# Streptococcus Phage Protein and a Nanobody: A Case Study in Recognition

The target is a phage protein from Streptococcus, possibly one domain of a longer chain.

Target sequence: MATGWFGYRAAKSGNLNKSQFRQISSEMSDMKKSIEHIKRTGDDNNQKIDDANDKLELHTESHLGVMYRRLEIDIKHALECGYTSGEEFSIITRMYKNYRNLGGNGYITRLYQEYQTLKIKD

Starting nanobody, numbered sequentially from its first residue: QVQLVESGGGLVQAGGSLRLSCAASRSDSSFFRMGWYRQAPGKQRELVADIYSNGNANYADSVKGRFTIARDNAKNTAYLQMNSLKPEDTAVYYCNAVRFSNGLEPLWGQGTQVTVSS

The predicted pose of the binder on its target:
């Protein structure tokens, strides 16, 4: 309240003393510098986020490739045998679910559907 | 383009035997599973027997002990030996085969009639 009244009165009368004007101008200059710093920090953080996302995409593609090959080999072997084990079923099913959650699809899904029809022999 | 060619069906008296054959039109195809389904009039198609490339075979309960499935991997051919045939075995028998290529789309034969007279 007093600060608002003081600023109103000083500005209205044209009687803002040189010391008060310099302090306001200095504070505005400091605020401008702080805004510039925040903008630069934001731009730097955006670049770091973009770089992290690029790395995550590479990791996802790499994992999908590795999972594809392992699932293909293990499922085809079981289908050629005509049976699977409880241990293999658990491992393959877990890897298949992870493959799908990472966006894997297509051929492995069809292989897994056939795999699910196999008898379990332990 | 691979086709399945069925043979060996026909008319037989109860207690008799028939041997069905299913040959792939190309010898360079590798099927991990081959087998037969059957469909009687007014019934749903049912699995009769299948066999995997390593020789592991499965049978419907209704045919266990009477039917034997075998395969010759070199010829891409499966055989169904049907013994002690019953009138209830009367149906159209369809060969089925599945390979890893072509998106695992199953191949079907055109069907062969098996009729068992009493």
């Amino acid at each position: 309240m007093a600060t608002g009244w003081f600023g109103y009165r000083a500005a209205k009368s044209g009687n803002l003393n040189k010391s008060q004007f310099r302090q306001i101008s200095s504070e505005m200059s400091d605020m401008k510098k702080s805004i510039e710093h925040i903008k630069r920090t934001g731009d730097d953080n955006n670049q770091k986020i973009d770089d992290a996302n690029d790395k995550l995409e590479l990791h996802t593609e790499s994992h999908l490739g590795v999972m594809y090959r392992r699932l293909e080999i293990d499922i085809k072997h079981a289908l050629e045998c005509g049976y699977t084990s409880g241990e293999e079923f658990s491992i393959i099913t877990r890897m298949y679910k992870n493959y799908r959650n990472l966006g894997g699809n297509g051929y492995i899904t069809r292989l897994y559907q056939e795999y699910q029809t196999l008898k379990i022999k332990d | 383009q691979v086709q399945l060619v069925e043979s060996g069906g026909g008319l037989v008296q109860a207690g008799g035997s028939l041997r069905l054959s299913c040959a792939a039109s190309r010898s360079d195809s590798s099927f991990f599973r081959m087998g037969w389904y059957r469909q009687a009039p007014g019934k749903q198609r049912e699995l009769v027997a299948d066999i995997y490339s390593n020789g592991n075979a499965n049978y419907a309960d209704s045919v266990k002990g009477r039917f034997t499935i075998a395969r010759d991997n070199a010829k891409n051919t499966a055989y169904l030996q049907m013994n002690s045939l019953k009138p209830e075995d009367t149906a159209v028998y369809y060969c089925n085969a599945v390979r890893f290529s072509n998106g695992l789309e199953p191949l079907w034969g055109q069907g062969t009639q098996v009729t068992v007279s009493s």

Every structure and every outcome described here is a computer prediction; none was measured in a laboratory.

## 1. S53Y, N54A and F100W

Three mutations enter together. In CDR2, the side chain of S53 hydrogen-bonds to the backbone of the target's E80. Its neighbour N54 pairs backbone to backbone with E80, while its side chain hydrogen-bonds to the backbone of C81 and rests against that residue. In CDR3, F100 lies against the target's K76, L79, E80 and L111, and its backbone hydrogen-bonds to Y107.

The combination is predicted to be severely damaging, and the starting design remains the current lead. The model no longer settles on a trustworthy placement, so there are no new contacts to read. One likely contribution is the loss of polar side chains at 53 and 54 that had matched the target's backbone, but the three mutations cannot be separated.

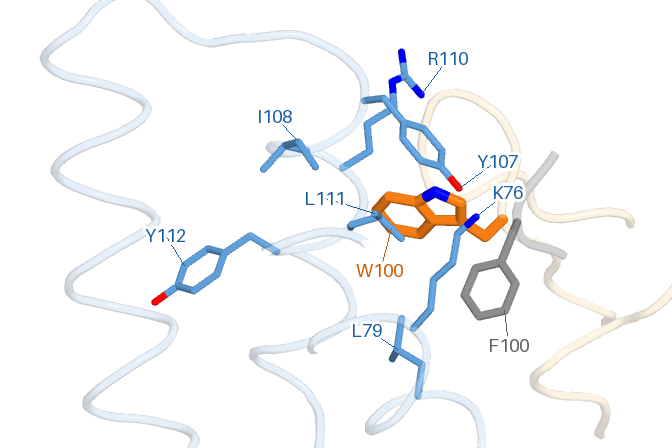
F100W laid onto the earlier design's pose, with the old side chain in gray, the new one in orange and target residues including K76, L79, Y107 and L111 in blue. These views use one predicted model apiece and draw its polar contacts as dashes; a bond that most other predictions lack is treated as absent in the text.

## 2. L104I

L104, in CDR3, makes nonpolar contact with the target's Y107, R110, L111 and E114. The mutation to I keeps the side chain aliphatic and the same size, changing only where it branches.

This swap is predicted to be tolerated: it ranks about level with the current lead, which stays unchanged. I104 keeps L111 and E114 but loses Y107 and R110. Elsewhere, the binder's Y52 gains C81, and N102 gains hydrogen bonds to R110 from both its backbone and its side chain. In exchange, F32 loses E114, N56 loses its bond to G82, and F100 loses its backbone bond to Y107. These gains and losses probably offset one another.

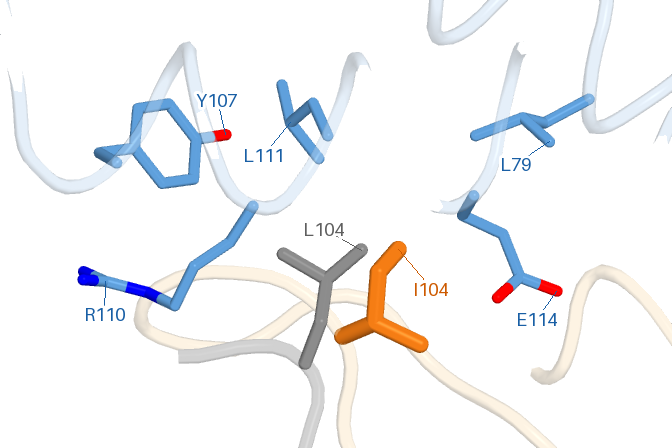
L104I beside the target's L79, Y107, R110, L111 and E114.

## 3. N56D

N56 sits in CDR2 facing a loop of the target, where its side chain hydrogen-bonds to the backbone of G82 and to K121. Mutating it to D keeps nearly the same size and adds a negative charge.

Again the change is predicted to be tolerated, with no clear movement either way, and the starting design is still the current lead. D56 forms salt bridges with the target's K119 and K121 but gives up the bond to G82. The charge suits this lysine-bearing loop; the lost hydrogen bond may be why no net gain appears.

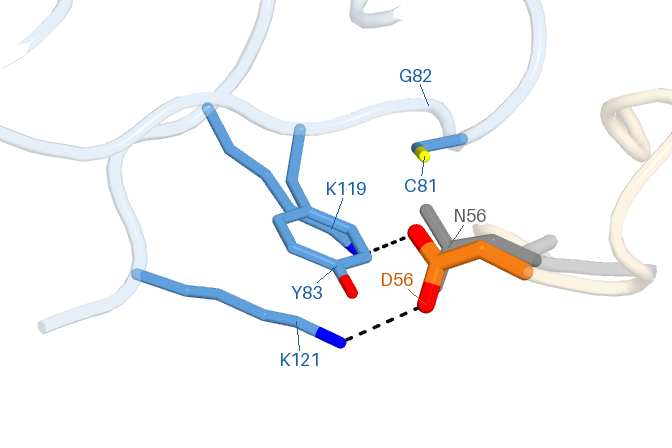
N56D beside the target's C81, G82, Y83, K119 and K121.

## 4. S53K, N56D and L104V

This step begins again from the starting design and makes three mutations. S53 offers its side-chain hydrogen bond to the backbone of E80, N56 bonds to G82 and K121, and L104 covers Y107, R110, L111 and E114. The replacements are a long, positively charged K, the acidic D, and V, which is slightly smaller than L.

Together they are predicted to be advantageous, by a plain margin, and the triple mutant becomes the current lead. K53 now forms a salt bridge with the target's E80, lies along it, and shares a backbone-to-backbone hydrogen bond with it. D56 bridges K119 and K121, while V104 keeps only L111 and E114. Y52 gains C81 and N102 gains two hydrogen bonds to R110, although F100 loses E80 and its backbone bond to Y107, and G103 loses its backbone bond to R110.

Opposite charges meeting at E80 are a plausible source of the gain. N56D alone was merely tolerated, but S53K and L104V were never tried singly, so the credit stays shared.

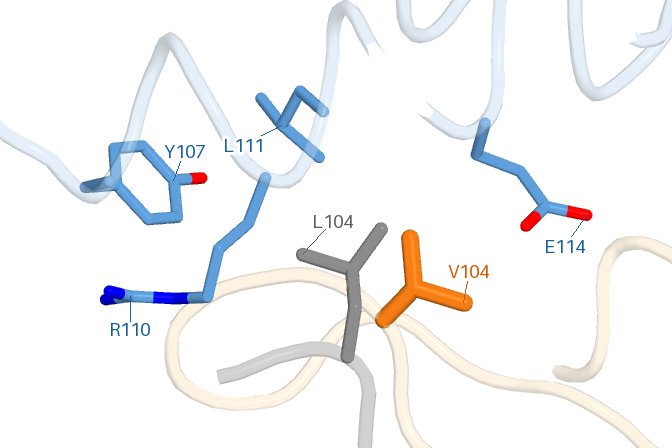
L104V beside the target's Y107, R110, L111 and E114.

## 5. F100Q

In the current lead, F100 of CDR3 rests on the target's K76, L79 and L111, a largely nonpolar patch on its helices. Q replaces the aromatic ring with a flexible, polar amide.

The mutation is predicted to be severely damaging, and the current lead is kept. No dependable binding pose emerges, so what Q100 would touch is unknown. The likely reason is that Q lacks the broad nonpolar surface that F offers to L79 and L111.

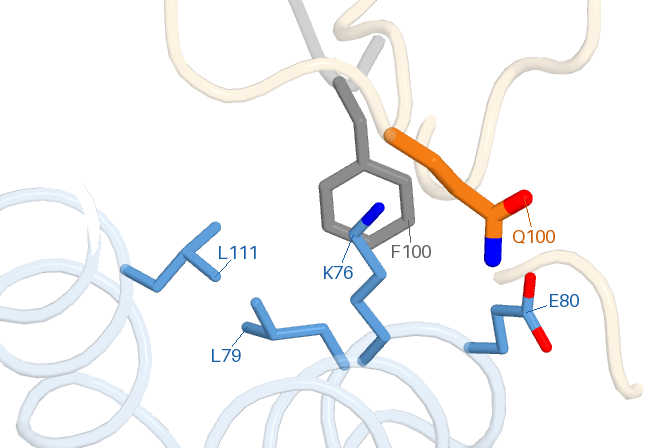
F100Q laid onto the earlier design's pose, near the target's K76, L79, E80 and L111.

## 6. N58L

N58, at the far end of CDR2, hydrogen-bonds to the target's K119. L is similar in size but nonpolar, with nothing to offer as a hydrogen-bonding partner.

Here the exchange is predicted to be damaging, clearly though not drastically, and the lead does not change. L58 still lies against K119, but the hydrogen bond is gone. Nonpolar contact with a charged lysine probably does not make up for the lost polar one.

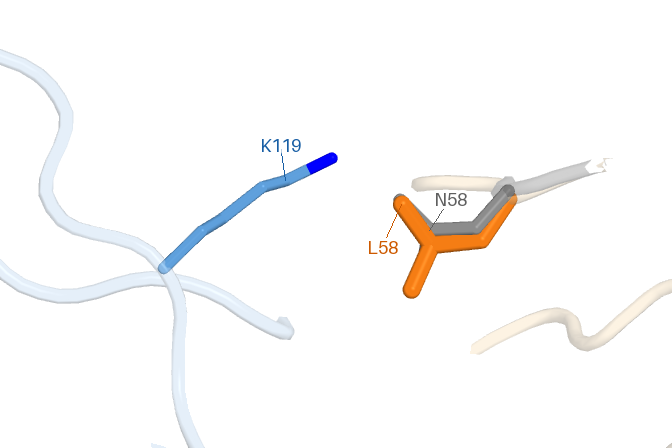
N58L beside the target's K119.

## 7. Y52Q

Y52 is the aromatic residue of CDR2. Its ring covers the target's C81, G82 and L118, where two loops come close to the end of a helix. Q keeps some polarity but removes the ring.

Predicted to be severely damaging, this mutation is set aside and the current lead stands. The model cannot place the complex with confidence. Losing the ring's wide surface over C81, G82 and L118 is the probable cause.

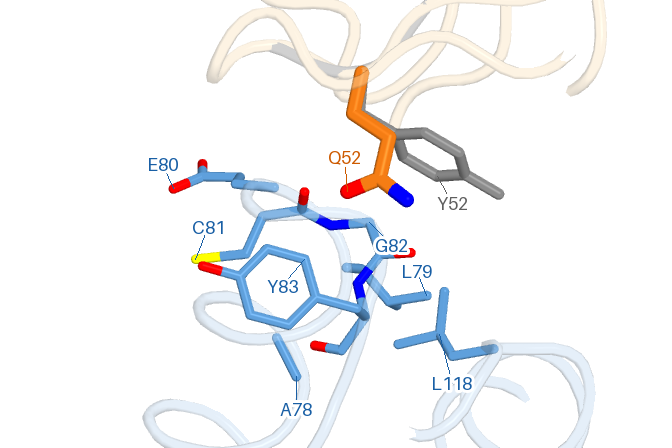
Y52Q laid onto the earlier design's pose, near target residues including C81, G82 and L118.

## 8. K53R

K53, in CDR2, holds the target's E80 in three ways: a salt bridge, side-chain packing and a backbone-to-backbone hydrogen bond. R carries the same positive charge on a larger, flatter head group.

Despite that similarity, the change is predicted to be severely damaging, and K53 stays in the current lead. The predicted pose loses its reliability, leaving no contacts for R53. Charge alone cannot account for this, since it is preserved. The bulkier head group may fit poorly, but the contacts do not explain the result.

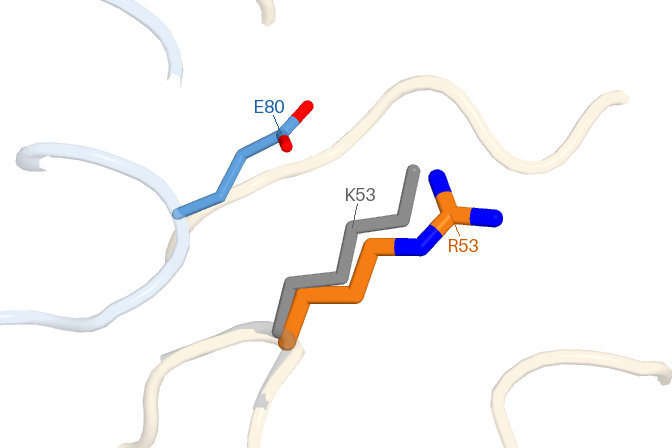
K53R laid onto the earlier design's pose, near the target's E80.

## 9. F32H

F32, in CDR1, sits against the target's L79, E80 and E114. H is also aromatic, but its ring is smaller and far more polar.

The substitution is predicted to be severely damaging, so F32 is retained in the current lead. Once more the model finds no placement it can trust. An aromatic ring is evidently not sufficient here; the likely shortfall is in nonpolar surface, particularly against L79.

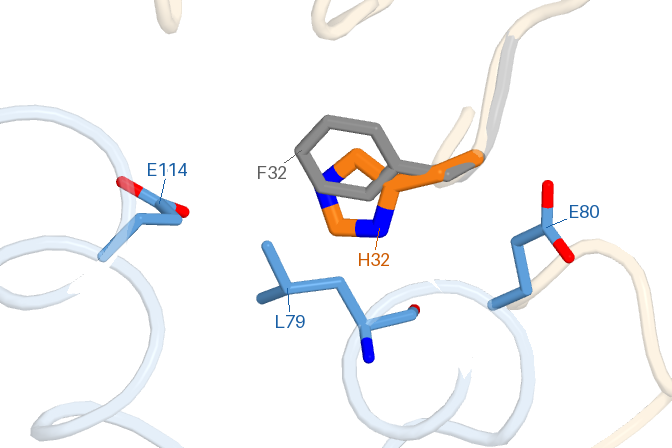
F32H laid onto the earlier design's pose, near the target's L79, E80 and E114.

## 10. V98K

V98, near the start of CDR3, makes no steady contact with the target. The acidic E114 is nearby on a target helix, already in a salt bridge with the binder's R33. K replaces a short nonpolar side chain with a long, positively charged one.

This mutation is predicted to be advantageous, again by a plain margin, and the design carrying it becomes the current lead. K98 forms a salt bridge with E114 and lies against it, while R33 loses its own. The net number of charged partners for E114 is therefore unchanged, but K98 also adds packing where V98 had no contact, which may account for the gain.

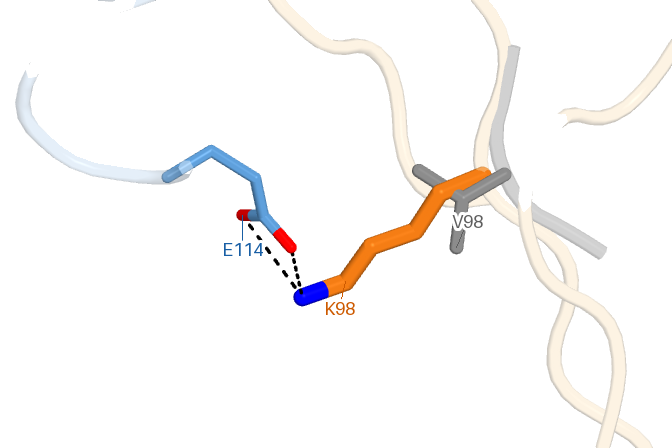
V98K beside the target's E114.

## 11. F32I

The step returns to F32, whose ring still touches L79, E80 and E114 of the target. I is nonpolar like F, but branched, smaller and without a ring.

The result is predicted to be severely damaging, and the V98K design remains the current lead. No credible pose is recovered. Since I is thoroughly nonpolar, greasiness alone seems insufficient; the missing aromatic surface is the likelier reason.

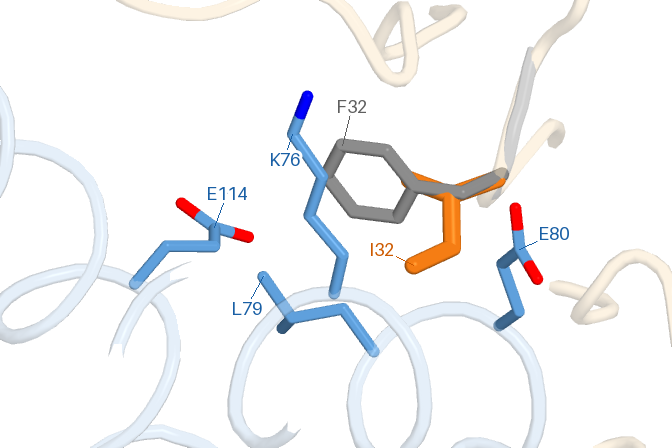
F32I laid onto the earlier design's pose, near the target's K76, L79, E80 and E114.

## 12. F100V

F100 continues to cover K76, L79 and L111. V preserves its nonpolar character but is much smaller and has no ring.

The mutation is predicted to be severely damaging, and the current lead is unaltered. The modelled complex becomes too uncertain to yield contacts. V probably leaves much of the surface once covered by F100 exposed, an explanation that also suits the failure of Q at this position.

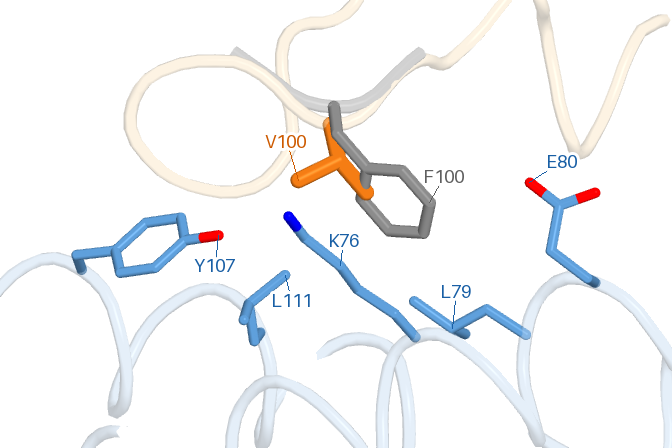
F100V with the target's K76, L79, E80, Y107 and L111.

## 13. Y52R

Y52 still spreads its ring over C81, G82 and L118 of the target. R is long and positively charged, and the target's K119 and K121 lie close by in sequence to L118.

The exchange is predicted to be severely damaging, and Y52 keeps its place in the current lead. The prediction offers no firm pose. As with Q, the aromatic surface is lost; here, repulsion from the nearby lysines may add to the harm.

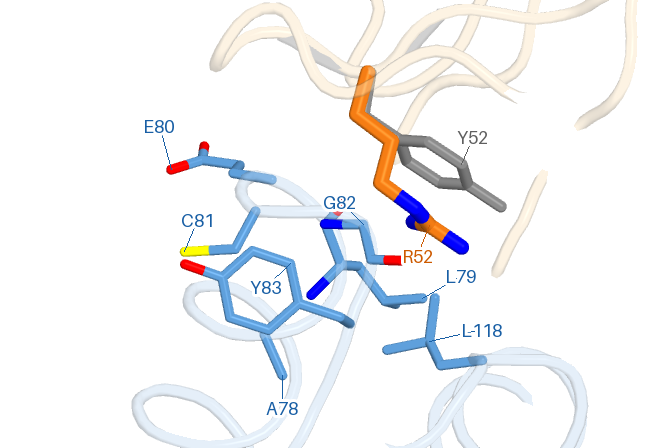
Y52R laid onto the earlier design's pose, near target residues including C81, G82 and L118.

## 14. F32V, K53R and N58P

Three mutations again arrive together. F32 touches L79, E80 and E114; K53 grips E80 by charge, packing and backbone; and N58 hydrogen-bonds to K119. V shrinks the first side chain and removes its ring, R retains the positive charge of the second, and P takes away the third's polar side chain.

The set is predicted to be severely damaging, and the current lead persists. No position has a reliable new contact. K53R was already severely damaging by itself in the earlier lead, so it could be enough to explain the result, but the shares of F32V and N58P remain unknown.

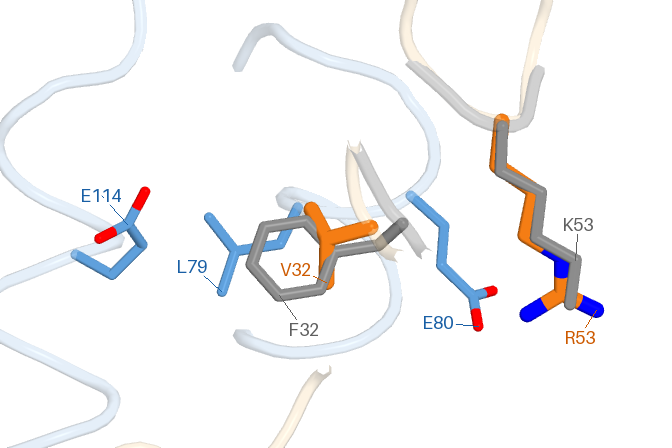
F32V and K53R laid onto the earlier design's pose, near the target's L79, E80 and E114.

## 15. F32L

F32 is changed once more, with its contacts to L79, E80 and E114 as before. L is nonpolar and flexible, and comes fairly close to F in size, but has no ring.

It is predicted to be severely damaging, leaving the current lead in place. The model again declines to commit to a pose. The flat aromatic face of F appears to matter beyond its nonpolar character, in keeping with the result for I.

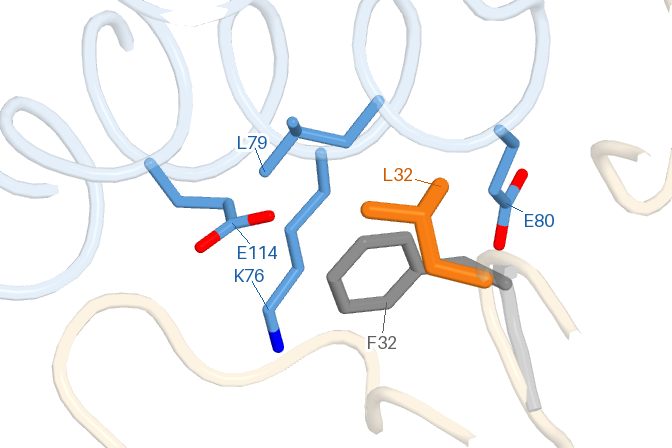
F32L laid onto the earlier design's pose, near the target's K76, L79, E80 and E114.

## 16. F100I

At F100, facing K76, L79 and L111, the replacement is now I, which is one carbon larger than V but still smaller than F and not aromatic.

The mutation is predicted to be damaging, though less severely than Q or V, and the current lead holds. I100 has a readable pose: it touches K76, Y107 and L111 but no longer L79. Elsewhere, D56 loses its contact with Y83. I probably fills part of the space, without the reach of the aromatic ring.

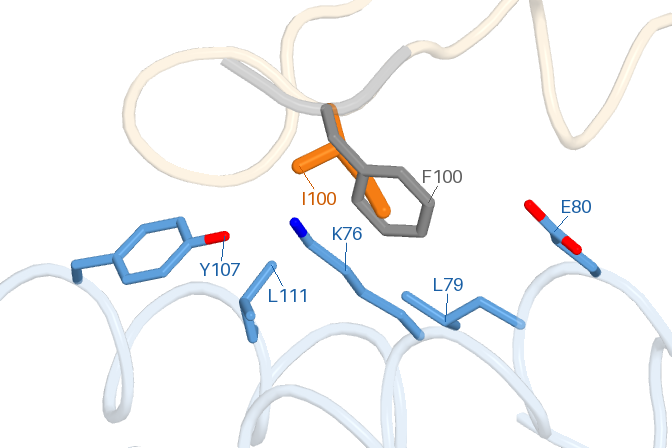
F100I with the target's K76, L79, E80, Y107 and L111.

## 17. N54W

N54, in CDR2, shares a backbone-to-backbone hydrogen bond with E80 and lies against E80 and C81 of the target. W replaces this small polar side chain with the largest of the natural ones.

This is predicted to be severely damaging, and the current lead is unchanged. The complex loses any well-defined placement. A side chain of that bulk is likely to crowd a spot where the binder's backbone sits close to the target.

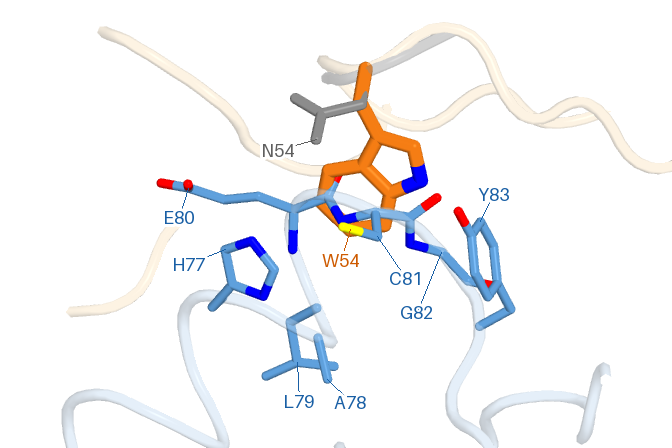
N54W laid onto the earlier design's pose, near target residues including L79, E80, C81 and G82.

## The final design

The best design overall is the one reached with V98K. It carries S53K, N56D, V98K and L104V, and is predicted to be far better than the starting nanobody, with moderate confidence in its interface.

Final sequence: QVQLVESGGGLVQAGGSLRLSCAASRSDSSFFRMGWYRQAPGKQRELVADIYKNGDANYADSVKGRFTIARDNAKNTAYLQMNSLKPEDTAVYYCNAKRFSNGVEPLWGQGTQVTVSS

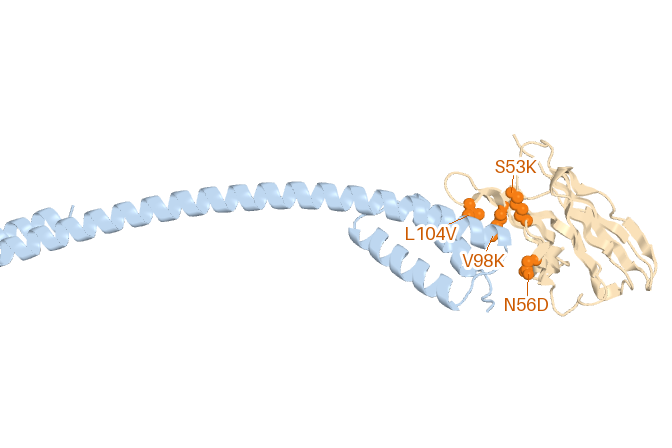
The whole final complex, with the target in pale blue, the binder in pale orange and the side chains that differ from the start as orange spheres.

## What this target wants from a binder

The predictions favor aromatic side chains at three binder positions. F32 meets L79, E80 and E114; F100 meets K76, L79 and L111; Y52 covers C81, G82 and L118. At 32, neither polar H nor aliphatic I or L suffices. At 100, Q and V fail badly and I less so, while W was tried only in a failed combination. At 52, both Q and R fail.

Around these, the predictions favor charges that complement the target. K98 facing E114 has the clearest support, having been tested alone. K53 facing E80 and D56 facing K119 and K121 belong to a successful trio, so their separate value is less certain. R is a poor stand-in for K53, for reasons the contacts leave open.

Position 54 favors a compact residue such as N and disfavors W. Position 58 favors N, whose hydrogen bond to K119 is not replaced by the packing of L. Position 104 looks more forgiving: L and I rank alike, and V sits in the final design. The changes to avoid are those that strip an aromatic ring from 32, 52 or 100, or force bulk into 54.